The target is a YceI family protein from Terrimonas ferruginea.

Target sequence: MKRITGMALLLLTMMACNKKDDKDTSYKLDATTSKAYWKGSAPDHHHTGSLQVKGDFTIDENGMINGGSFTMPISSIENFDLQGPEKQMLLDHLQSITFFNMLVHPEASYEITHVEAYTGEEGIANANYKLTGMFTLLGNTRVLSFPIRISRTNDQLLAQAVFSFNRLDWGMGAFNDPTQGLYILPDINIILDIAARKK

Starting binder sequence: MSEFLEELFEMYEDEDIDPDEFLDSFYEFYLEIRRRIRRAIRERDRREALELQEELDMLFFLLFRFLVRNGIEHPFI

This is the structural model for those sequences.
């Protein structure tokens, strides 16, 4: 019994030592300037807008992101290309059961699960990392990966990304029949523009 | 079916309806349902808010079918 207890205690101290040796720096997103810009398209037109991005993440002593949690309140949705009553009608429709279903799912979210150095040409120009994480939309969680460009000063971190995701994979299935008079392409284009400060 | 949805559906079924009359009625019904949704949320009546959302989505459905049928551009889909 003491040897089994000692092994369990050793495992716990090994976990604690890893935490104590972890010199992660925490960053908090500036929720007023951090945005996910969205573009939804039909064959002959499109709409653009934004969602606020909130959250925080950690960077290890080598400058690598090693974790982060982010939320996008659906109530923060904006539209850029419409005006007046048409803008408000689009926003109401996007927040409704047909699309984001905000009364039931008030936020989308993203949880980083993996980060790797990136030297490829896809996504944002001069991307230096590729994020992988769990994207939750409409209560449905799927893996989402994209190249990202991260630049850092003493207290500030800026991040930009360009990617798309397929709304159907998350169950946002309205207007998905190309033979109907109204059709919205499955791919939603995203531009991330993130600003964060050291906590 | 609400009185708004029933009335708009009857207007939709009238193939001789003036498109401006249909659109004006839709907008008036939309504003009233939107007002009721905001009130239901403020009063924390979740069931009422969800029922009103379903009604609003049905009004949008009728609008979009009307726009397609009449060849009217629909800038907010």
């Amino acid at each position: 019994m003491k040897r089994i207890t000692g092994m369990a205690l050793l495992l716990l101290t090994m976990m604690a030592c890893n935490k104590k040796d972890d010199k992660d720096t925490s960053y908090k997103l500036d929720a007023t300037t951090s945005k996910a810009y969205w573009k939804g398209s039909a064959p002959d037109h499109h709409h653009t807008g934004s969602l606020q991005v909130k959250g925080d993440f950690t960077i290890d002593e080598n400058g690598m992101i090693n974790g982060g949690s982010f939320t996008m309140p659906i109530s923060s949705i904006e539209n850029f290309d419409l005006q007046g009553p048409e803008k408000q009608m689009l926003l109401d429709h996007l927040q409704s059961i047909t699309f984001f279903n905000m009364l039931v799912h008030p936020e989308a979210s993203y949880e980083i699960t993996h980060v790797e150095a990136y030297t490829g040409e896809e996504g944002i120009a001069n991307a230096n990392y590729k994020l992988t994480g769990m994207f939750t939309l409409l209560g449905n969680t799927r893996v989402l990966s994209f190249p990202i460009r991260i630049s850092r000063t003493n207290d500030q971190l800026l991040a930009q990304a360009v990617f798309s995701f397929n709304r159907l994979d998350w169950g946002m299935g309205a207007f998905n029949d190309p033979t109907q008079g109204l059709y919205i392409l499955p791919d939603i284009n995203i531009i991330l523009d993130i600003a964060a400060r050291k906590k | 079916m609400s009185e708004f949805l029933e009335e708009l559906f009857e207007m939709y079924e009238d193939e001789d309806i003036d498109p401006d009359e249909f659109l004006d009625s839709f907008y008036e019904f939309y504003l009233e349902i939107r007002r009721r949704i905001r009130r239901a949320i403020r009063e924390r009546d979740r069931r009422e808010a969800l029922e009103l959302q379903e009604e609003l989505d049905m009004l949008f459905f009728l609008l979009f079918r009307f726009l397609v049928r009449n060849g009217i551009e629909h800038p907010f889909i």

Nothing here is measured in the laboratory: all structures and binding effects are computational predictions.

## Variant 1: I77F

Q: The binder's last residue, I77, rests against target F175 and L182, and its backbone hydrogen-bonds to target H47. Is it true that I77F would leave predicted binding unaffected?

A: Yes, essentially unaffected. F77 instead meets target W38, G40, H47, L94 and I184, while binder Q53 loses touch with target L103. The ring seems to trade one set of contacts for another of similar value. The starting design remains the parent sequence, on which further edits are made.

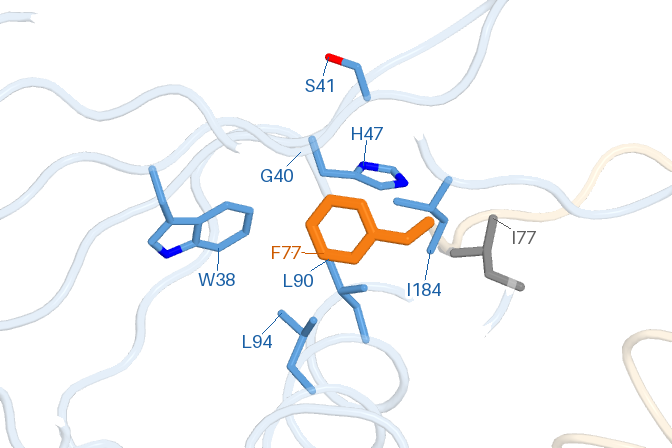
I77F near target W38, H47, L94 and I184, with the old side chain gray, the new one orange and target residues blue. Here and below, any dashes link polar atoms that lie close in one sampled model; a bond that most other predictions lack is treated as absent in the text.

## Variant 2: R34E and I77M

Q: R34, in the binder's second helix, lies against target Q88 and forms a salt bridge with target D92. I77 touches target H47, F175 and L182. What do R34E and I77M do to modelled binding?

A: They impair it severely, and the model cannot place the binder reliably. Glutamate would probably repel D92 where arginine attracts it, though the methionine may share the blame.

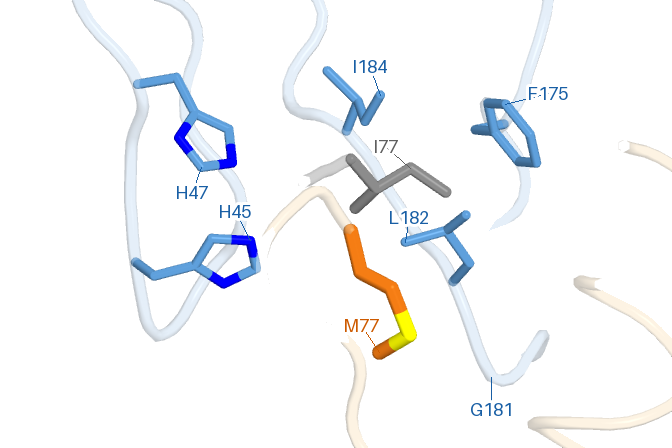
I77M near target H47, F175 and L182.

## Variant 3: F60S and F76N

Q: F60, in the binder's third helix, sits against target M89 and H93. F76, in its tail, touches target E86, M89 and L90. With F60S and F76N, is predicted binding stronger or weaker?

A: Much weaker, with no dependable binding arrangement. Both edits replace a large nonpolar ring with a small polar group, which plausibly uncovers the target helix around M89. We cannot separate their effects here.

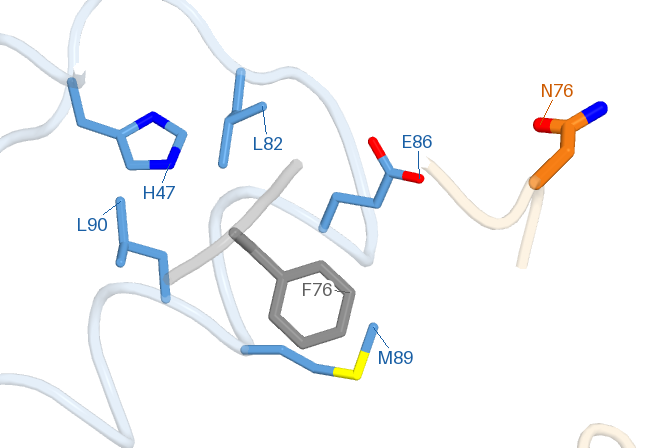
F76N overlaid on the parent's pose, near target E86, M89 and L90.

## Variant 4: F60L

Q: Now binder F60, the neighbor of target M89 and H93, changes alone. Does F60L show enhanced predicted affinity over the parent sequence?

A: No, greatly diminished. L60 keeps H93 but loses M89, although binder R34 settles closer against target D92. Leucine is hydrophobic too, so the site probably needs the size and flat face of the ring.

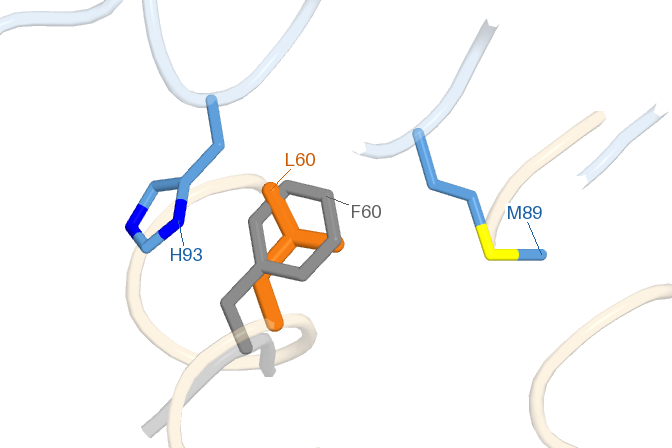
F60L beside target M89 and H93.

## Variant 5: Y30V and P75M

Q: Y30, in the binder's second helix, touches target M89 and D92 and hydrogen-bonds to the latter. In the binder's tail, the P75 backbone hydrogen-bonds to target H47. Are Y30V and P75M bad news for predicted binding?

A: Yes, it suffers badly, and the binder's placement becomes uncertain. Valine lacks tyrosine's reach and hydroxyl, while losing proline may loosen the tail. Either could be responsible.

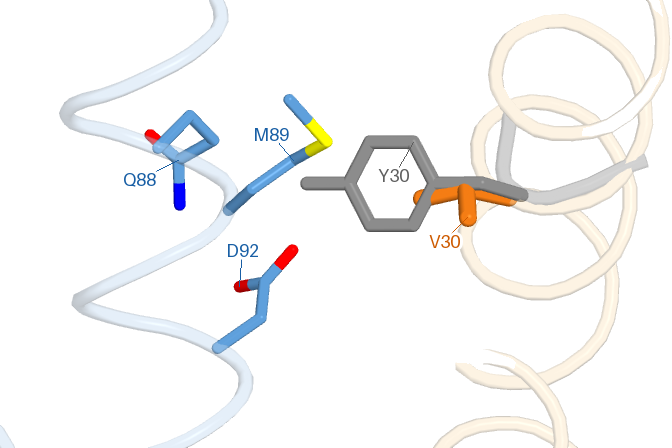
Y30V superimposed on the parent's pose, near target Q88, M89 and D92.

## Variant 6: Y27A and R46E

Q: Y27, in the binder's second helix, covers target P85 and M89. R46, in its third, hydrogen-bonds to the backbone of target L103. Do Y27A and R46E affect how the binder is predicted to bind?

A: They seem to: modelled binding weakens sharply. Neither new residue stays in contact with the target. Alanine is probably too short to cover the patch, and glutamate cannot donate a hydrogen bond as arginine does. Their separate costs are unknown.

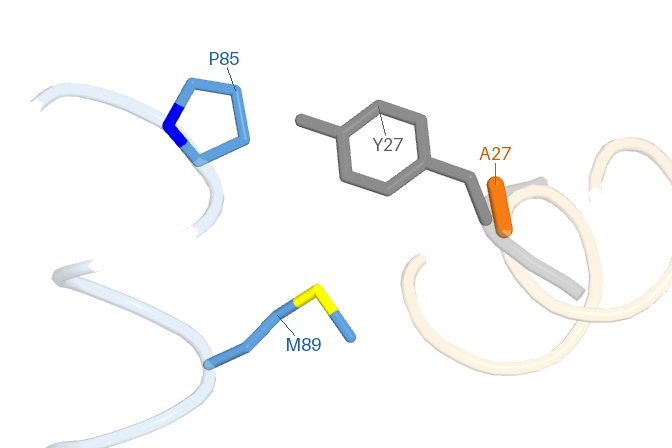
Y27A near target P85 and M89.

## Variant 7: E54Q and F60L

Q: In the binder's third helix, E54 has no lasting target contact, while F60 meets target M89 and H93. Would E54Q with F60L leave predicted binding unaffected?

A: No, it drops. Q54 also stays clear of the target, but this time L60 reaches both M89 and H93. Binder Y30 gains a hydrogen bond to the M89 backbone, and binder F61 meets target F175. The loss is milder than with F60L alone, yet leucine still seems a poor substitute for the ring.

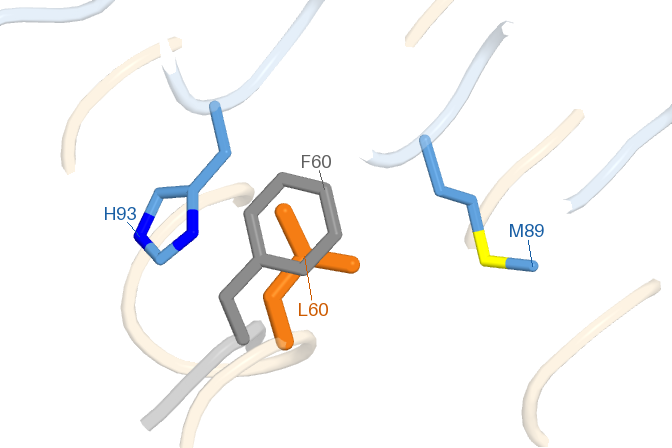
F60L with target M89 and H93.

## Variant 8: I41Y and P75N

Q: I41, in the binder's second helix, leans on target L103, and binder P75 makes its backbone hydrogen bond to target H47. How do I41Y and P75N change computed binding?

A: They impair it greatly. Both contacts survive, and binder F76 merely loses target L90, so the contacts hardly explain the drop. A floppier tail or an awkwardly bulky tyrosine might contribute.

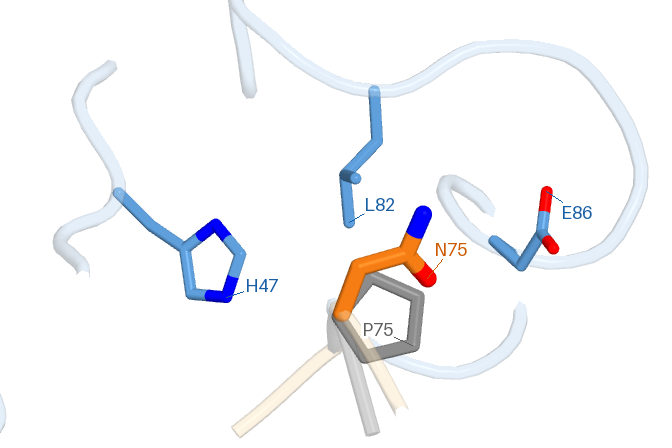
P75N near target H47, L82 and E86.

## Variant 9: F64N

Q: F64, in the binder's third helix, touches target H93, F175 and L182. Which word fits the predicted binding of F64N: stronger or weaker?

A: Neither; it is about equal. N64 retains only L182. This ring apparently contributes less than its contacts suggest, in contrast to F60 one turn away. The parent sequence keeps F64.

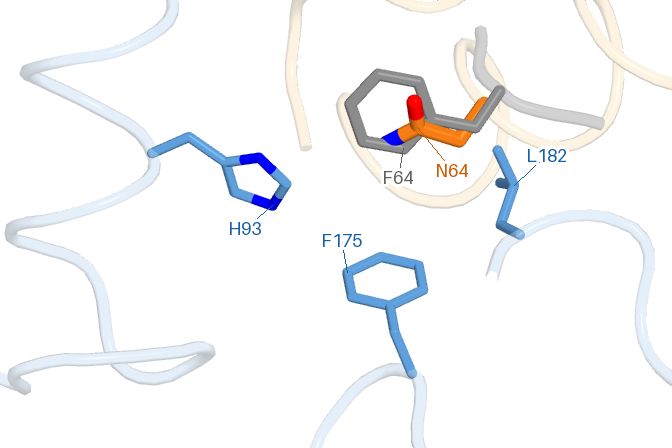
F64N near target H93, F175 and L182.

## Variant 10: F60M and V68T

Q: Binder F60 meets target M89 and H93, and V68, farther along the same helix, meets target G181 and L182. Do F60M and V68T enhance predicted affinity?

A: No, they diminish it. M60 keeps both partners, but T68 only grazes L182. Contacts shift elsewhere too: binder L50 gains target V104, while binder Y30 lies less closely against target D92. Flexible methionine may fill the site less well than a ring, or the more polar threonine may be at fault.

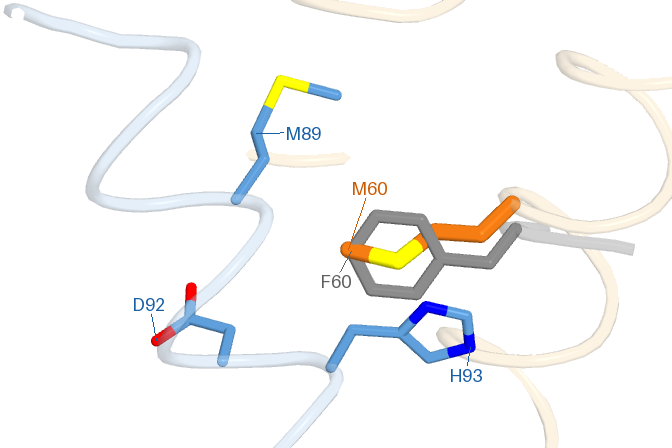
F60M beside target M89, D92 and H93.

## Variant 11: D57A

Q: D57, in the binder's third helix, hydrogen-bonds to target S96 and T98 and to the backbone of I97 and T98. Is D57A bad news for predicted binding?

A: No, good news: it rises. A57 only brushes that loop, and binder Q53 loses target S96. Burying a carboxylate means stripping away its water, a cost these hydrogen bonds may not repay. Alanine also favors a helix. This variant becomes the parent sequence.

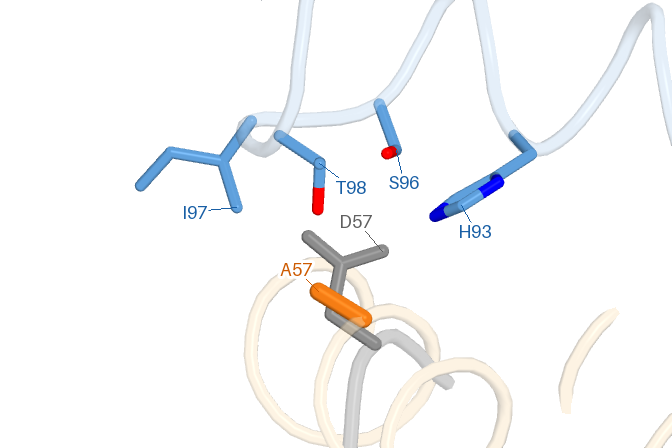
D57A facing target S96, I97 and T98.

## Variant 12: L63Y

Q: L63, in the binder's third helix, makes no consistent contact with the target. Does L63Y affect modelled binding?

A: It doesn't appear to. Y63 just skims target M89, and binder F64 loses target F175. The position probably lies too near the rim for a ring to add much, and the edit is not kept.

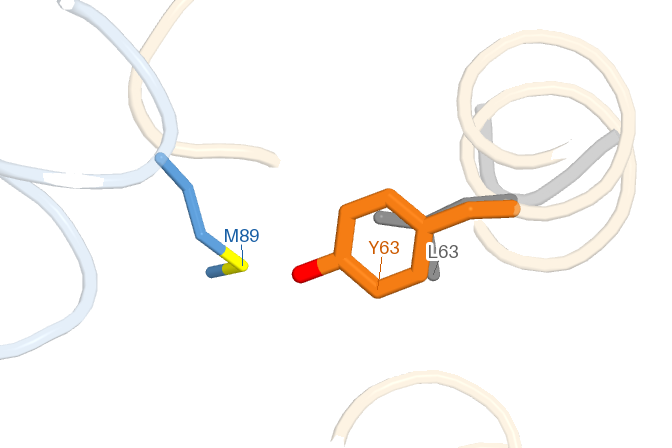
L63Y near target M89.

## Variant 13: F26Y and A57S

Q: F26, in the binder's second helix, lightly touches target M89, as binder A57 does target S96, I97 and T98. Is it true that F26Y with A57S would leave predicted binding unchanged?

A: No, it falls. Y26 sits more firmly on M89, S57 hydrogen-bonds to S96 and T98, and binder Q53 regains S96. As with aspartate, a polar group at 57 may cost more than its bonds return, though F26Y could also be responsible.

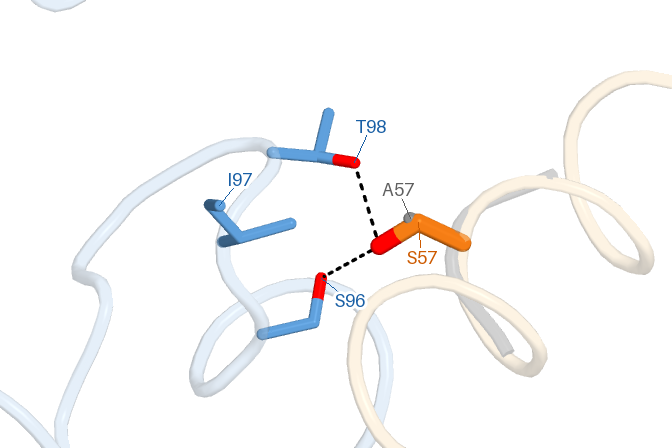
A57S facing target S96, I97 and T98.

## Variant 14: F26Y and F60L

Q: Binder F26 grazes target M89, while binder F60 presses on both M89 and H93. What do F26Y and F60L together do to predicted binding?

A: They impair it heavily. Y26 moves against M89, but L60 holds only H93, and binder I77 loses target F175. This resembles F60L alone, suggesting that contact from position 26 cannot replace the ring at 60.

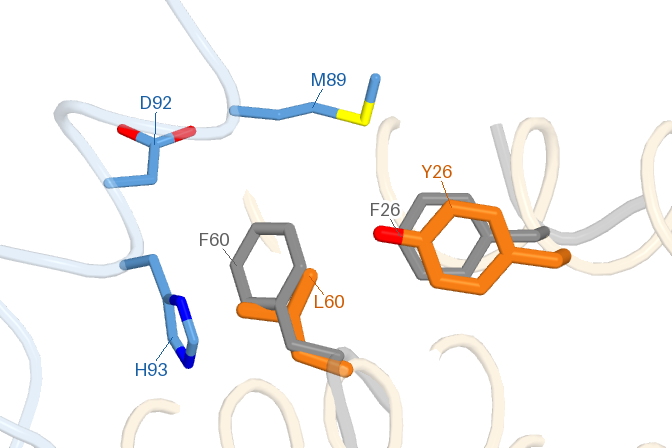
F60L and F26Y near target M89, D92 and H93.

## Variant 15: Q53N and F61Y

Q: In the binder's third helix, Q53 touches target L103 and F61 makes faint contact with target F175. With Q53N and F61Y, is binding expected to be stronger or weaker?

A: Stronger. N53 meets target S96 as well as L103, Y61 has no persistent target contact, and binder E54 now reaches target I97. The shorter amide may let the helix settle against this loop, but neither edit is tested alone. Both join D57A in the parent sequence.

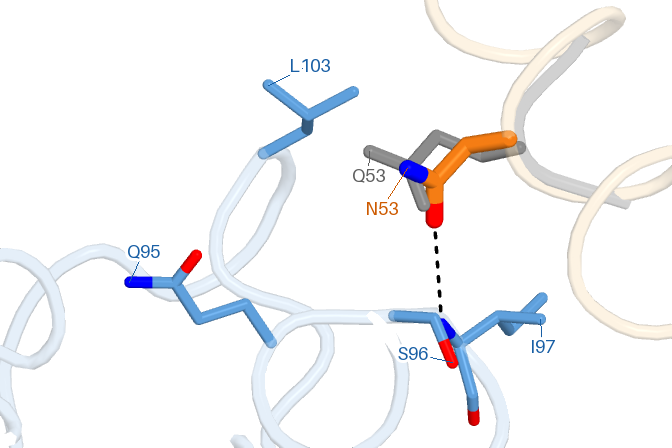
Q53N near target S96, I97 and L103.

## Variant 16: L56M and P75R

Q: L56, in the binder's third helix, brushes target D92, and the backbone of binder P75 bonds to target H47. Do L56M and P75R raise predicted affinity above that of the parent sequence?

A: No, they lower it. M56 drifts from the target, while R75 keeps the backbone bond. Every variant replacing P75 fares worse in the model, hinting that proline's rigidity shapes the tail, although each carries a second edit.

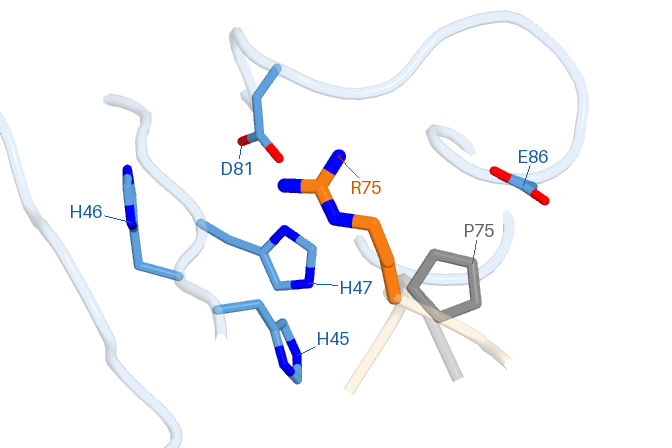
P75R near target H45, H47 and E86.

## Variant 17: F76S and I77F

Q: In the parent sequence's tail, F76 now touches only target M89. I77 rests on target F175, L182 and I184, with backbone hydrogen bonds to target H45 and H47. Do F76S and I77F spell trouble for predicted binding?

A: No, it improves. S76 hydrogen-bonds to the backbone of target E86 and touches target L90. F77 keeps the H45 bond and lies against target H93, F175 and L182, while binder H74 reaches M89. Binder N53, E54 and F64 lose target S96, I97 and H93, respectively.

I77F alone made little difference in the starting design, so the small serine may give the ring room to settle, though the intervening edits could matter too. Both edits are kept.

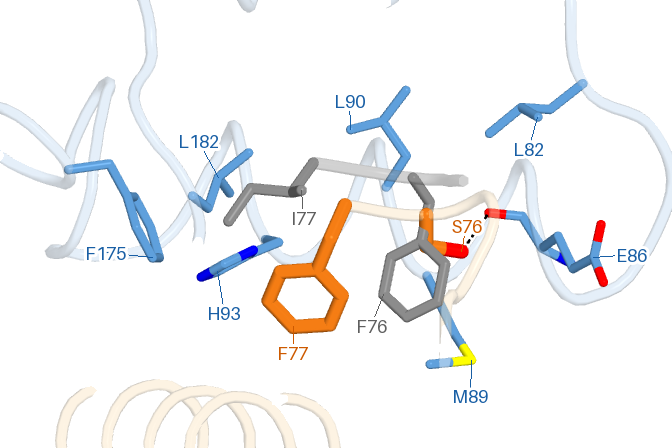
F76S and I77F among target E86, L90, H93, F175 and L182.

## What the predictions favor

The best design overall carries Q53N, D57A, F61Y, F76S and I77F. It is predicted to bind far better than the start, with a confidently modelled interface.

Final binder sequence: MSEFLEELFEMYEDEDIDPDEFLDSFYEFYLEIRRRIRRAIRERDRREALELNEELAMLFYLLFRFLVRNGIEHPSF

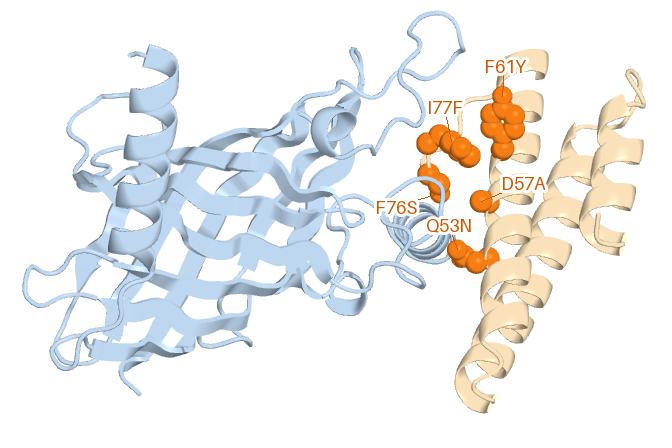
The final complex, with the target pale blue, the binder pale orange and side chains that differ from the start as orange spheres.

The predictions favor aromatic cover for the target helix around M89 and H93. The clearest requirement is phenylalanine at binder position 60. Binder Y27 and Y30 cover the same helix, and Y30 and R34 give target D92 a hydrogen bond and a positive partner. Binder I41, R46, L50 and N53 meet target L103. Support for these other positions comes only from paired edits or modelled contacts.

Opposite the target's S96 to T98 loop, small, nonpolar alanine is favored at binder position 57. In the binder's tail, the preferred combination is rigid P75, small polar S76 and aromatic F77 against target H93, F175 and L182. Binder positions 63 and 64 tolerate the changes tried.

The predictions argue against replacing the ring at 60, putting a negative charge opposite target D92, giving up P75, or choosing a polar residue at 57 just for its hydrogen bonds.